# Designing a minibinder against a BrnT family toxin

Our target is a BrnT family toxin from Micrococcales, possibly just one domain of it. The site spans several strands, rich in hydrophobic side chains, and a neighbouring helix, with basic residues at the edges.

Here is the target: MWCDDREITWTPGAEAHIARHGLRPQDADEAVHRRVVRFGGRGGTTVVVGRTTSGRALLVVVAPRRDGTAGVVTARDLSPGERRALRRKET

We start from this helical minibinder of 66 residues: SLEEMVRELRRIERMSHEEIKRLFERYREYYEEVERVLRRAEREGDERLSNAAFAVTYLKGRGEIP

In silico complex, binder last:
Amino acid sequence: MWCDDREITWTPGAEAHIARHGLRPQDADEAVHRRVVRFGGRGGTTVVVGRTTSGRALLVVVAPRRDGTAGVVTARDLSPGERRALRRKET
Amino acid sequence: SLEEMVRELRRIERMSHEEIKRLFERYREYYEEVERVLRRAEREGDERLSNAAFAVTYLKGRGEIP
Repeated sequence: MWCDDREITWTPGAEAHIARHGLRPQDADEAVHRRVVRFGGRGGTTVVVGRTTSGRALLVVVAPRRDGTAGVVTARDLSPGERRALRRKET
Repeated sequence: SLEEMVRELRRIERMSHEEIKRLFERYREYYEEVERVLRRAEREGDERLSNAAFAVTYLKGRGEIP
């Protein structure tokens, strides 16, 4: 099923990847736990949109791992259009 | 029909990427009408259709739907 409810496990590669977007594992973990929207991504991934505890709106893509946990494929801030759509939904 | 498309969009959280794209291909003649429905849903606070409105914004930004 959807893997956004699984425990998230991190690899050094995934951490380095999201660091390019100014994000730490904690930011992505928070956004997944505080999700507002989720839906299917490519290749069996799940797209999760949520906010960090500081209010930063993120899009996090997670994939199922064989051990029953989920891994982060990527994470980023929302685009301007996505941010507007999230605000419309939250109001 | 438009009603059929809207009914499917209420399930967006349960749909795969491939299912969402197929839905939009199958019902492409209703794109303009569904946009109005989704904007109305956002104004009225309809949770499930508001989720679909976000997904549509995301997929359009990626060039996955028109």

Every structure and every effect on binding here is a computational call, not a measurement. Each mutant is built on the running best and compared with it.

## Around the rim of the site

The flag on Glu13Asp/Thr57Ile/Glu64Trp is a predicted affinity gain. Binder position 13 gives up a backbone hydrogen bond to target Trp2 and packing on Arg38 for a backbone hydrogen bond to Arg38. Ile57 keeps threonine's contact with target Glu82 but leaves Ala85, while Trp64 replaces a salt bridge to target Arg42 with packing. Added nonpolar surface may suit the carbon stems of those charged residues, though no single mutation can take the credit. This becomes the running best.

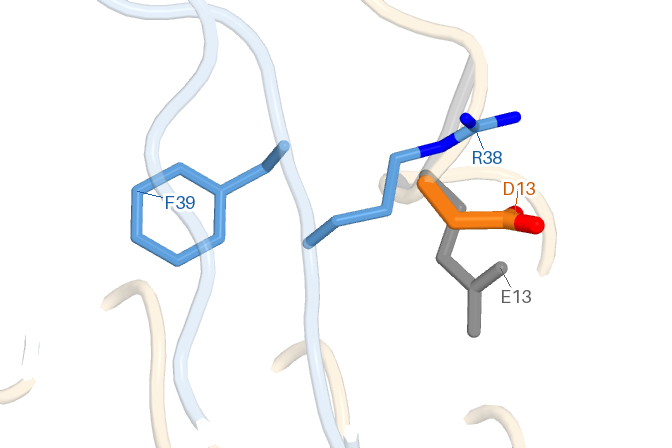
Glu13Asp beside target Arg38 and Phe39, with the old side chain gray, the new one orange and target residues blue. Here and below, any dashes link polar atoms that lie close in one sampled model; the text goes by what most predictions agree on, which may be fewer bonds.

The Ser50Glu/Ala55Leu/Trp64Gly mutant is predicted to bind far less tightly than the running best. The original residues rest against target Lys89, Phe39 and Arg42, respectively, and the mutant has no reliable docking arrangement. Leucine might crowd Phe39, and glycine has no side chain to offer Arg42. We set it aside.

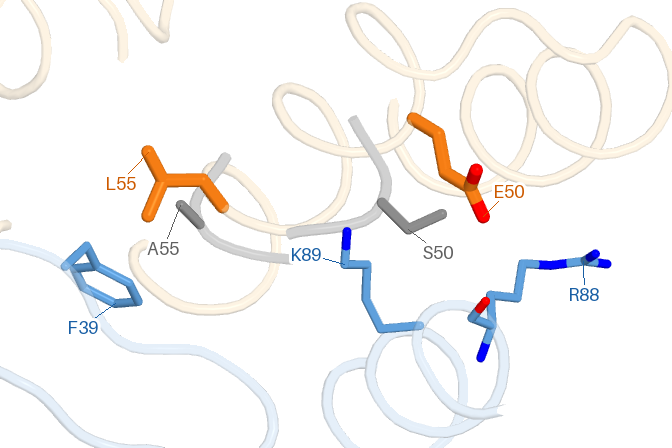
Ala55Leu and Ser50Glu with target Phe39, Arg88 and Lys89.

The short version for Ser50Gln/Ile57Asn: we expect worse binding. Binder position 50 moves from target Lys89 to Arg88, and polar Asn57 only grazes target Glu82. The binder's Phe54 also loses target Leu86. The lost packing may outweigh a salt bridge gained between binder Glu47 and target Lys89.

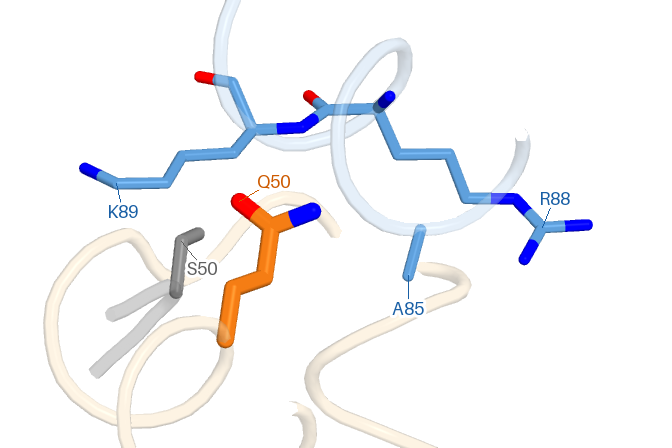
Ser50Gln with target Ala85, Arg88 and Lys89.

If the binder takes on Asp13Gln/Glu42Asp, its modelled engagement is severely impaired. Asp13 has a backbone hydrogen bond to target Arg38, and binder Glu42 a salt bridge to target Arg88. The shorter aspartate may struggle to reach, but we get no dependable complex in which to check.

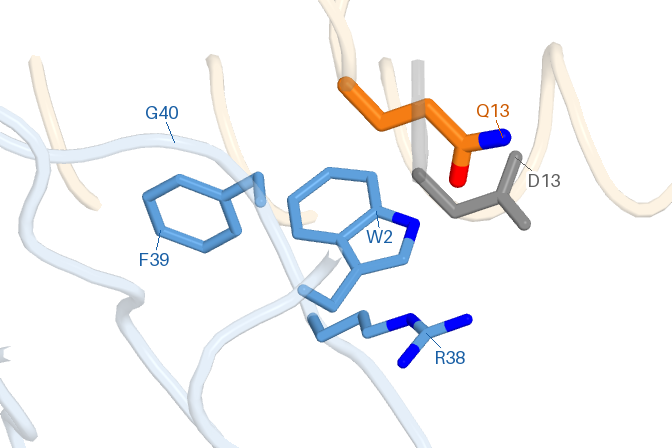
Asp13Gln with target Trp2, Arg38, Phe39 and Gly40.

## The strand bearing target Phe39

Asp13Tyr/Ala55Val is flagged for a large predicted affinity loss. Both mutations add bulk where the binder meets this strand, at target Arg38 and Phe39, and branched valine suits a helix less well than alanine. Either could matter, but the mutant's placement is too uncertain to tell.

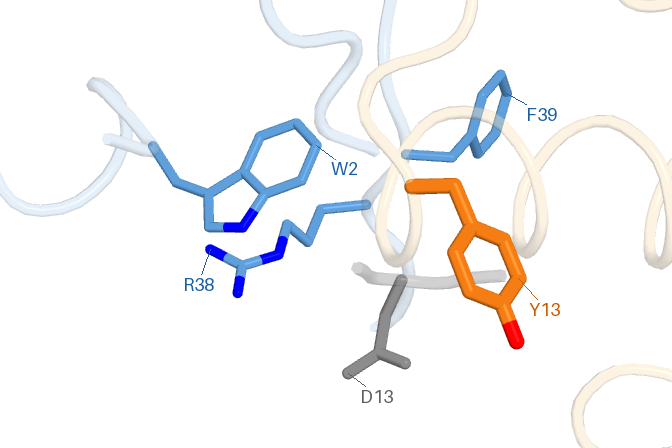
Asp13Tyr, overlaid on the earlier design's pose, with target Trp2, Arg38 and Phe39.

With Arg14Pro/Ala55Gln, the binder is computed to hold the target much less tightly. Arg14 only brushes target Trp2, while Ala55 sits against target Phe39. No convincing complex emerges. Proline may disturb the first helix, and glutamine may be too long and polar for alanine's spot.

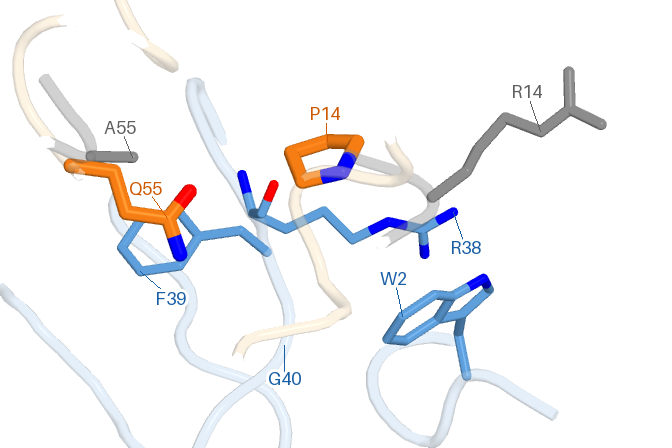
Arg14Pro and Ala55Gln, overlaid on the earlier pose, with target Trp2, Arg38 and Phe39.

## Along the target helix

In short, Glu42His/Glu47Asp/Ala55Leu means much worse predicted binding. His42 still lies against target Arg88 but loses the salt bridge, and position 47 remains at the fringe of target Lys89. Leu55 keeps contact with target Phe39, yet binder Trp64 comes off target Arg42. Every mutant replacing Ala55 has fared badly, which suggests limited room, although each carries other mutations.

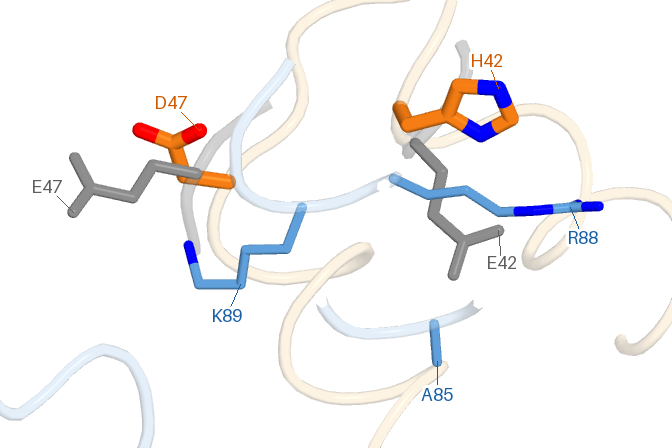
Glu42His and Glu47Asp with target Ala85, Arg88 and Lys89.

Give the binder Ser50Tyr/Trp64Glu, and we expect impaired engagement. Tyr50 leaves target Lys89, packs against Val37 and Arg87, and hydrogen bonds to the backbone of Ala85 and Arg87. Glu64 restores the salt bridge to target Arg42. But the binder shifts, its Glu42 losing the salt bridge to target Arg88 and its Asn51 the hydrogen bond to target Lys89. The new contacts apparently fail to repay those losses.

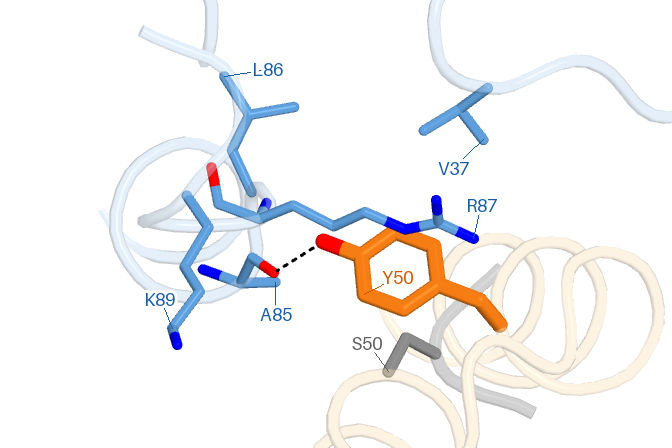
Ser50Tyr with target Val37, Ala85, Arg87 and Lys89.

For Ser16Ile/Phe54Leu/Ile57Glu, the flag is a steep drop in computed affinity. Ser16 hardly meets the target, but Phe54 reaches from target Val37 and Val49 across to Glu82, Ala85 and Leu86. The mutant cannot be placed reliably. Glu57 would put an acid beside target Glu82, so repulsion is as plausible a cause as the missing ring.

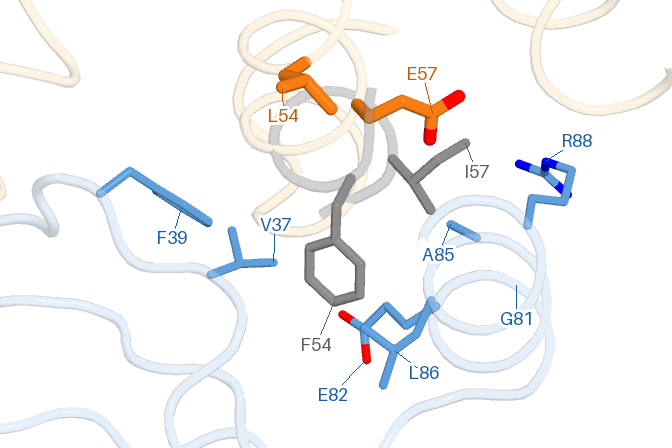
Phe54Leu and Ile57Glu, overlaid on the earlier pose, with target Val37, Glu82, Ala85 and Leu86.

## The edge and face of the sheet

The Asp13Phe/Arg14Tyr/His17Thr mutant is predicted to bind far more weakly than the running best. It puts aromatic rings near target Arg38 and Trp2 and removes the histidine that leans on target Gly41 and Arg42. Crowding is possible, but without a trustworthy structure the contacts cannot explain the result.

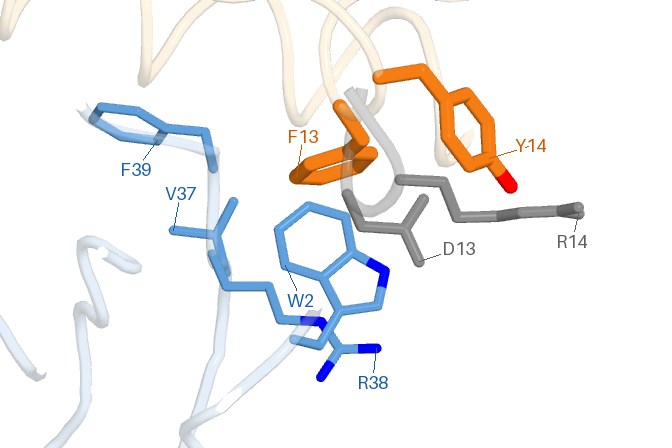
Asp13Phe and Arg14Tyr with target Trp2, Val37, Arg38 and Phe39.

The brief verdict on Asn51His/Phe54Asp: far worse modelled binding. We replace the asparagine that hydrogen bonds to target Lys89, and no credible arrangement remains. Aspartate at binder position 54 would bring a charge among hydrophobic residues and near target Glu82, which is probably costly.

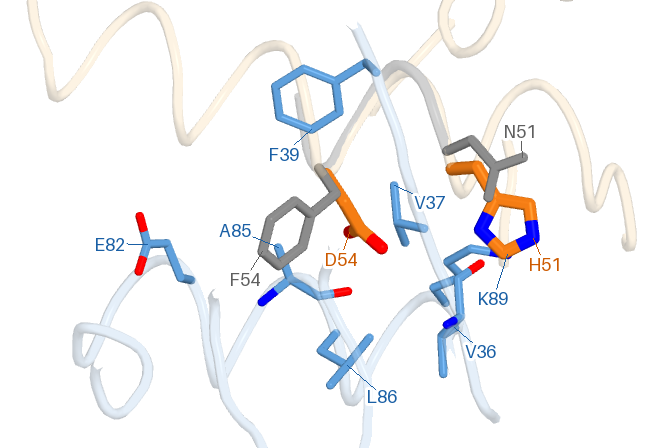
Phe54Asp and Asn51His, overlaid on the earlier pose, with target Val37, Glu82, Leu86 and Lys89.

If we introduce Met15Ala/Tyr58Leu, predicted engagement suffers badly. Met15 bonds backbone to backbone with target Gly40, which alanine could in principle also do. Tyr58 covers target Phe39, Val47 and Leu59, so suspicion falls on the smaller leucine, though we have no well-defined complex to confirm it.

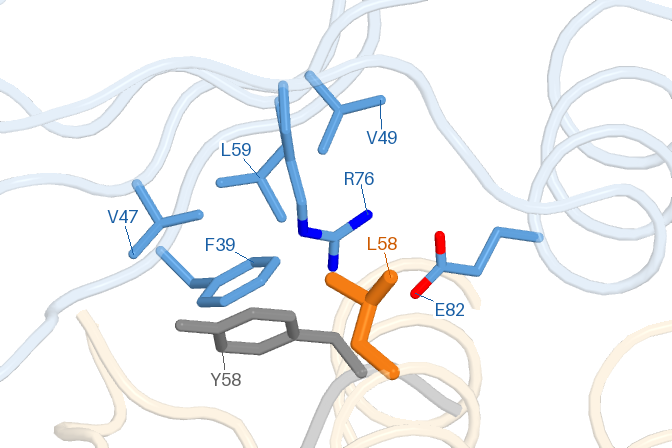
Tyr58Leu with target Phe39, Val47, Val49 and Leu59.

Asp13Glu/Ile57Met/Tyr58Met draws a flag for a large expected loss of affinity. Glu13 packs against target Arg38 without the backbone hydrogen bond, and Met57 adds target Ala85. Met58 keeps target Phe39 and Leu59 but trades Val47 for Glu82, while binder Phe54 loses target Leu78 and Glu82. A flexible chain may fill this surface less well than tyrosine.

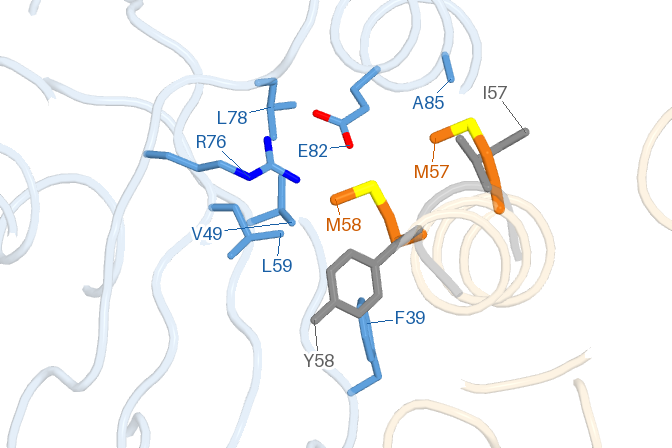
Tyr58Met and Ile57Met with target Phe39, Leu59, Glu82 and Ala85.

The Ile57Thr/Tyr58Phe/Trp64Leu mutant is computed to bind much less tightly. Thr57 meets target Ala85 instead of Glu82, and Leu64 scarcely reaches target Arg42. Phe58 retains target Phe39 and Leu59 but, like methionine, misses Val47. In both mutants, binder Arg62 also approaches the like-charged target Arg76. Tyrosine's extra reach may matter, although no mutant isolates it.

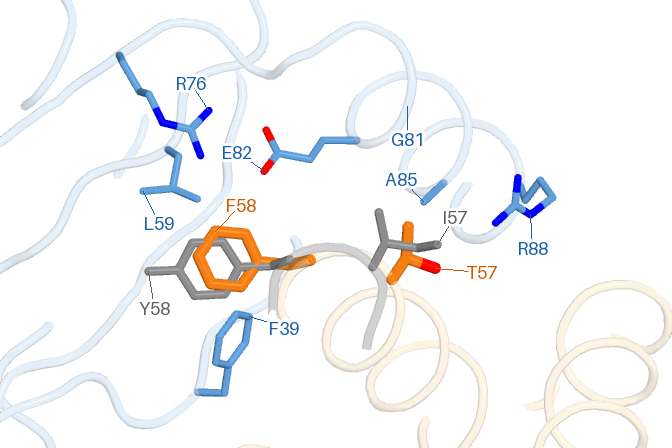
Tyr58Phe and Ile57Thr with target Phe39, Leu59, Arg76, Glu82 and Ala85.

## Between helix and sheet

The short version for Phe54Ile/Trp64Asp: better predicted binding. Ile54 lets go of target Val37, Val49 and Leu78 but holds Glu82, Ala85 and Leu86. Asp64 both packs against target Arg42 and forms a salt bridge with it. Binder Arg62 gains packing and a backbone hydrogen bond to that same arginine, and binder Leu59 reaches target Phe39, although binder Glu42 loses its salt bridge. Perhaps the smaller side chains together let the binder's fourth helix settle more comfortably. This becomes the running best.

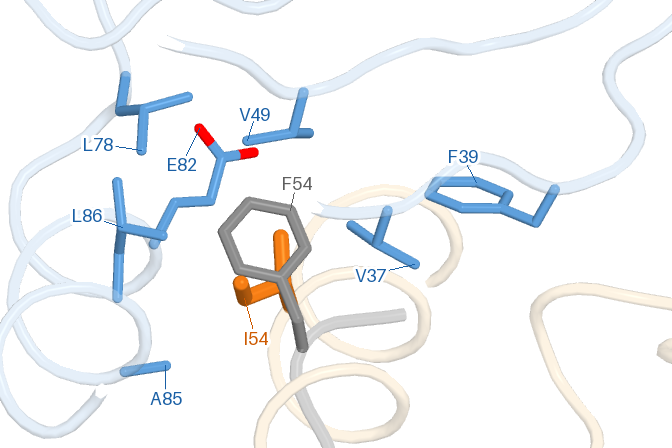
Phe54Ile with target Val37, Val49, Glu82, Ala85 and Leu86.

If that binder takes on Arg43Tyr/Glu44Phe/Ile54Trp, we expect its engagement to be greatly impaired. Arg43 rests on target Arg88 and Glu44 skims it, whereas neither replacement keeps a steady contact. Trp54 adds target Phe39, Val49, Leu59 and Leu78, plus a hydrogen bond to the Glu82 backbone. Meanwhile binder Asn51 loses target Val37, and binder Ile57 loses target Gly81 and Glu82. The large ring may prop its neighbours away, so we see that a richer contact at one position can accompany a poorer design.

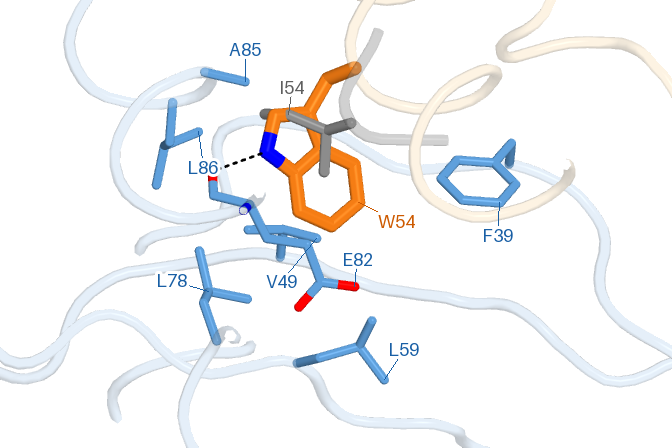
Ile54Trp with target Phe39, Val49, Leu59, Leu78 and Glu82.

## The interface as a whole

The best design carries Glu13Asp/Phe54Ile/Thr57Ile/Glu64Asp relative to the start. It is predicted to bind far better, with a confidently modelled interface.

Here is its sequence: SLEEMVRELRRIDRMSHEEIKRLFERYREYYEEVERVLRRAEREGDERLSNAAIAVIYLKGRGDIP

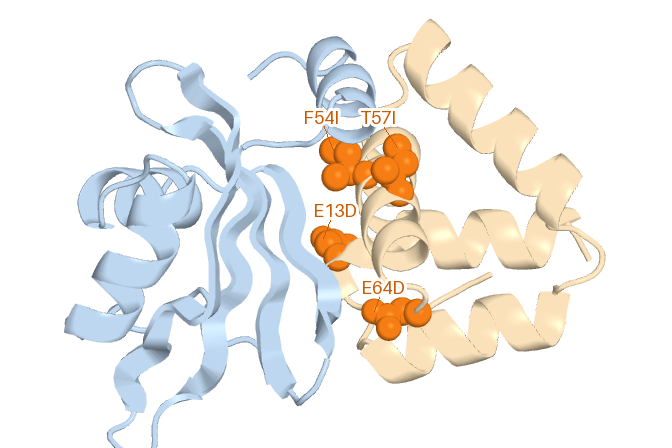
The whole final complex, with the target pale blue, the binder pale orange and side chains that differ from the start as orange spheres.

So what does this target want? Our mutations always come in groups, so the preferences are inferences. The predictions favor a hydrophobic face on the binder's fourth helix. Isoleucines at 54 and 57 meet the target helix, tyrosine at 58 covers target Phe39, Val47 and Leu59, and a small alanine at 55 joins binder Ile20 and Leu59 around target Phe39.

Around that core, they favor a short acid at binder position 64, which joins His17 and Arg62 at target Arg42. They also favor keeping the backbone bond from binder Met15 to target Gly40, the small polar Ser50 and Asn51 beside target Lys89, and binder Glu42 and Arg43 against target Arg88.

The predictions lean against bulk at binder positions 13, 50 and 55, polar or acidic residues at 54 and 57, tryptophan at 54, and replacing Tyr58.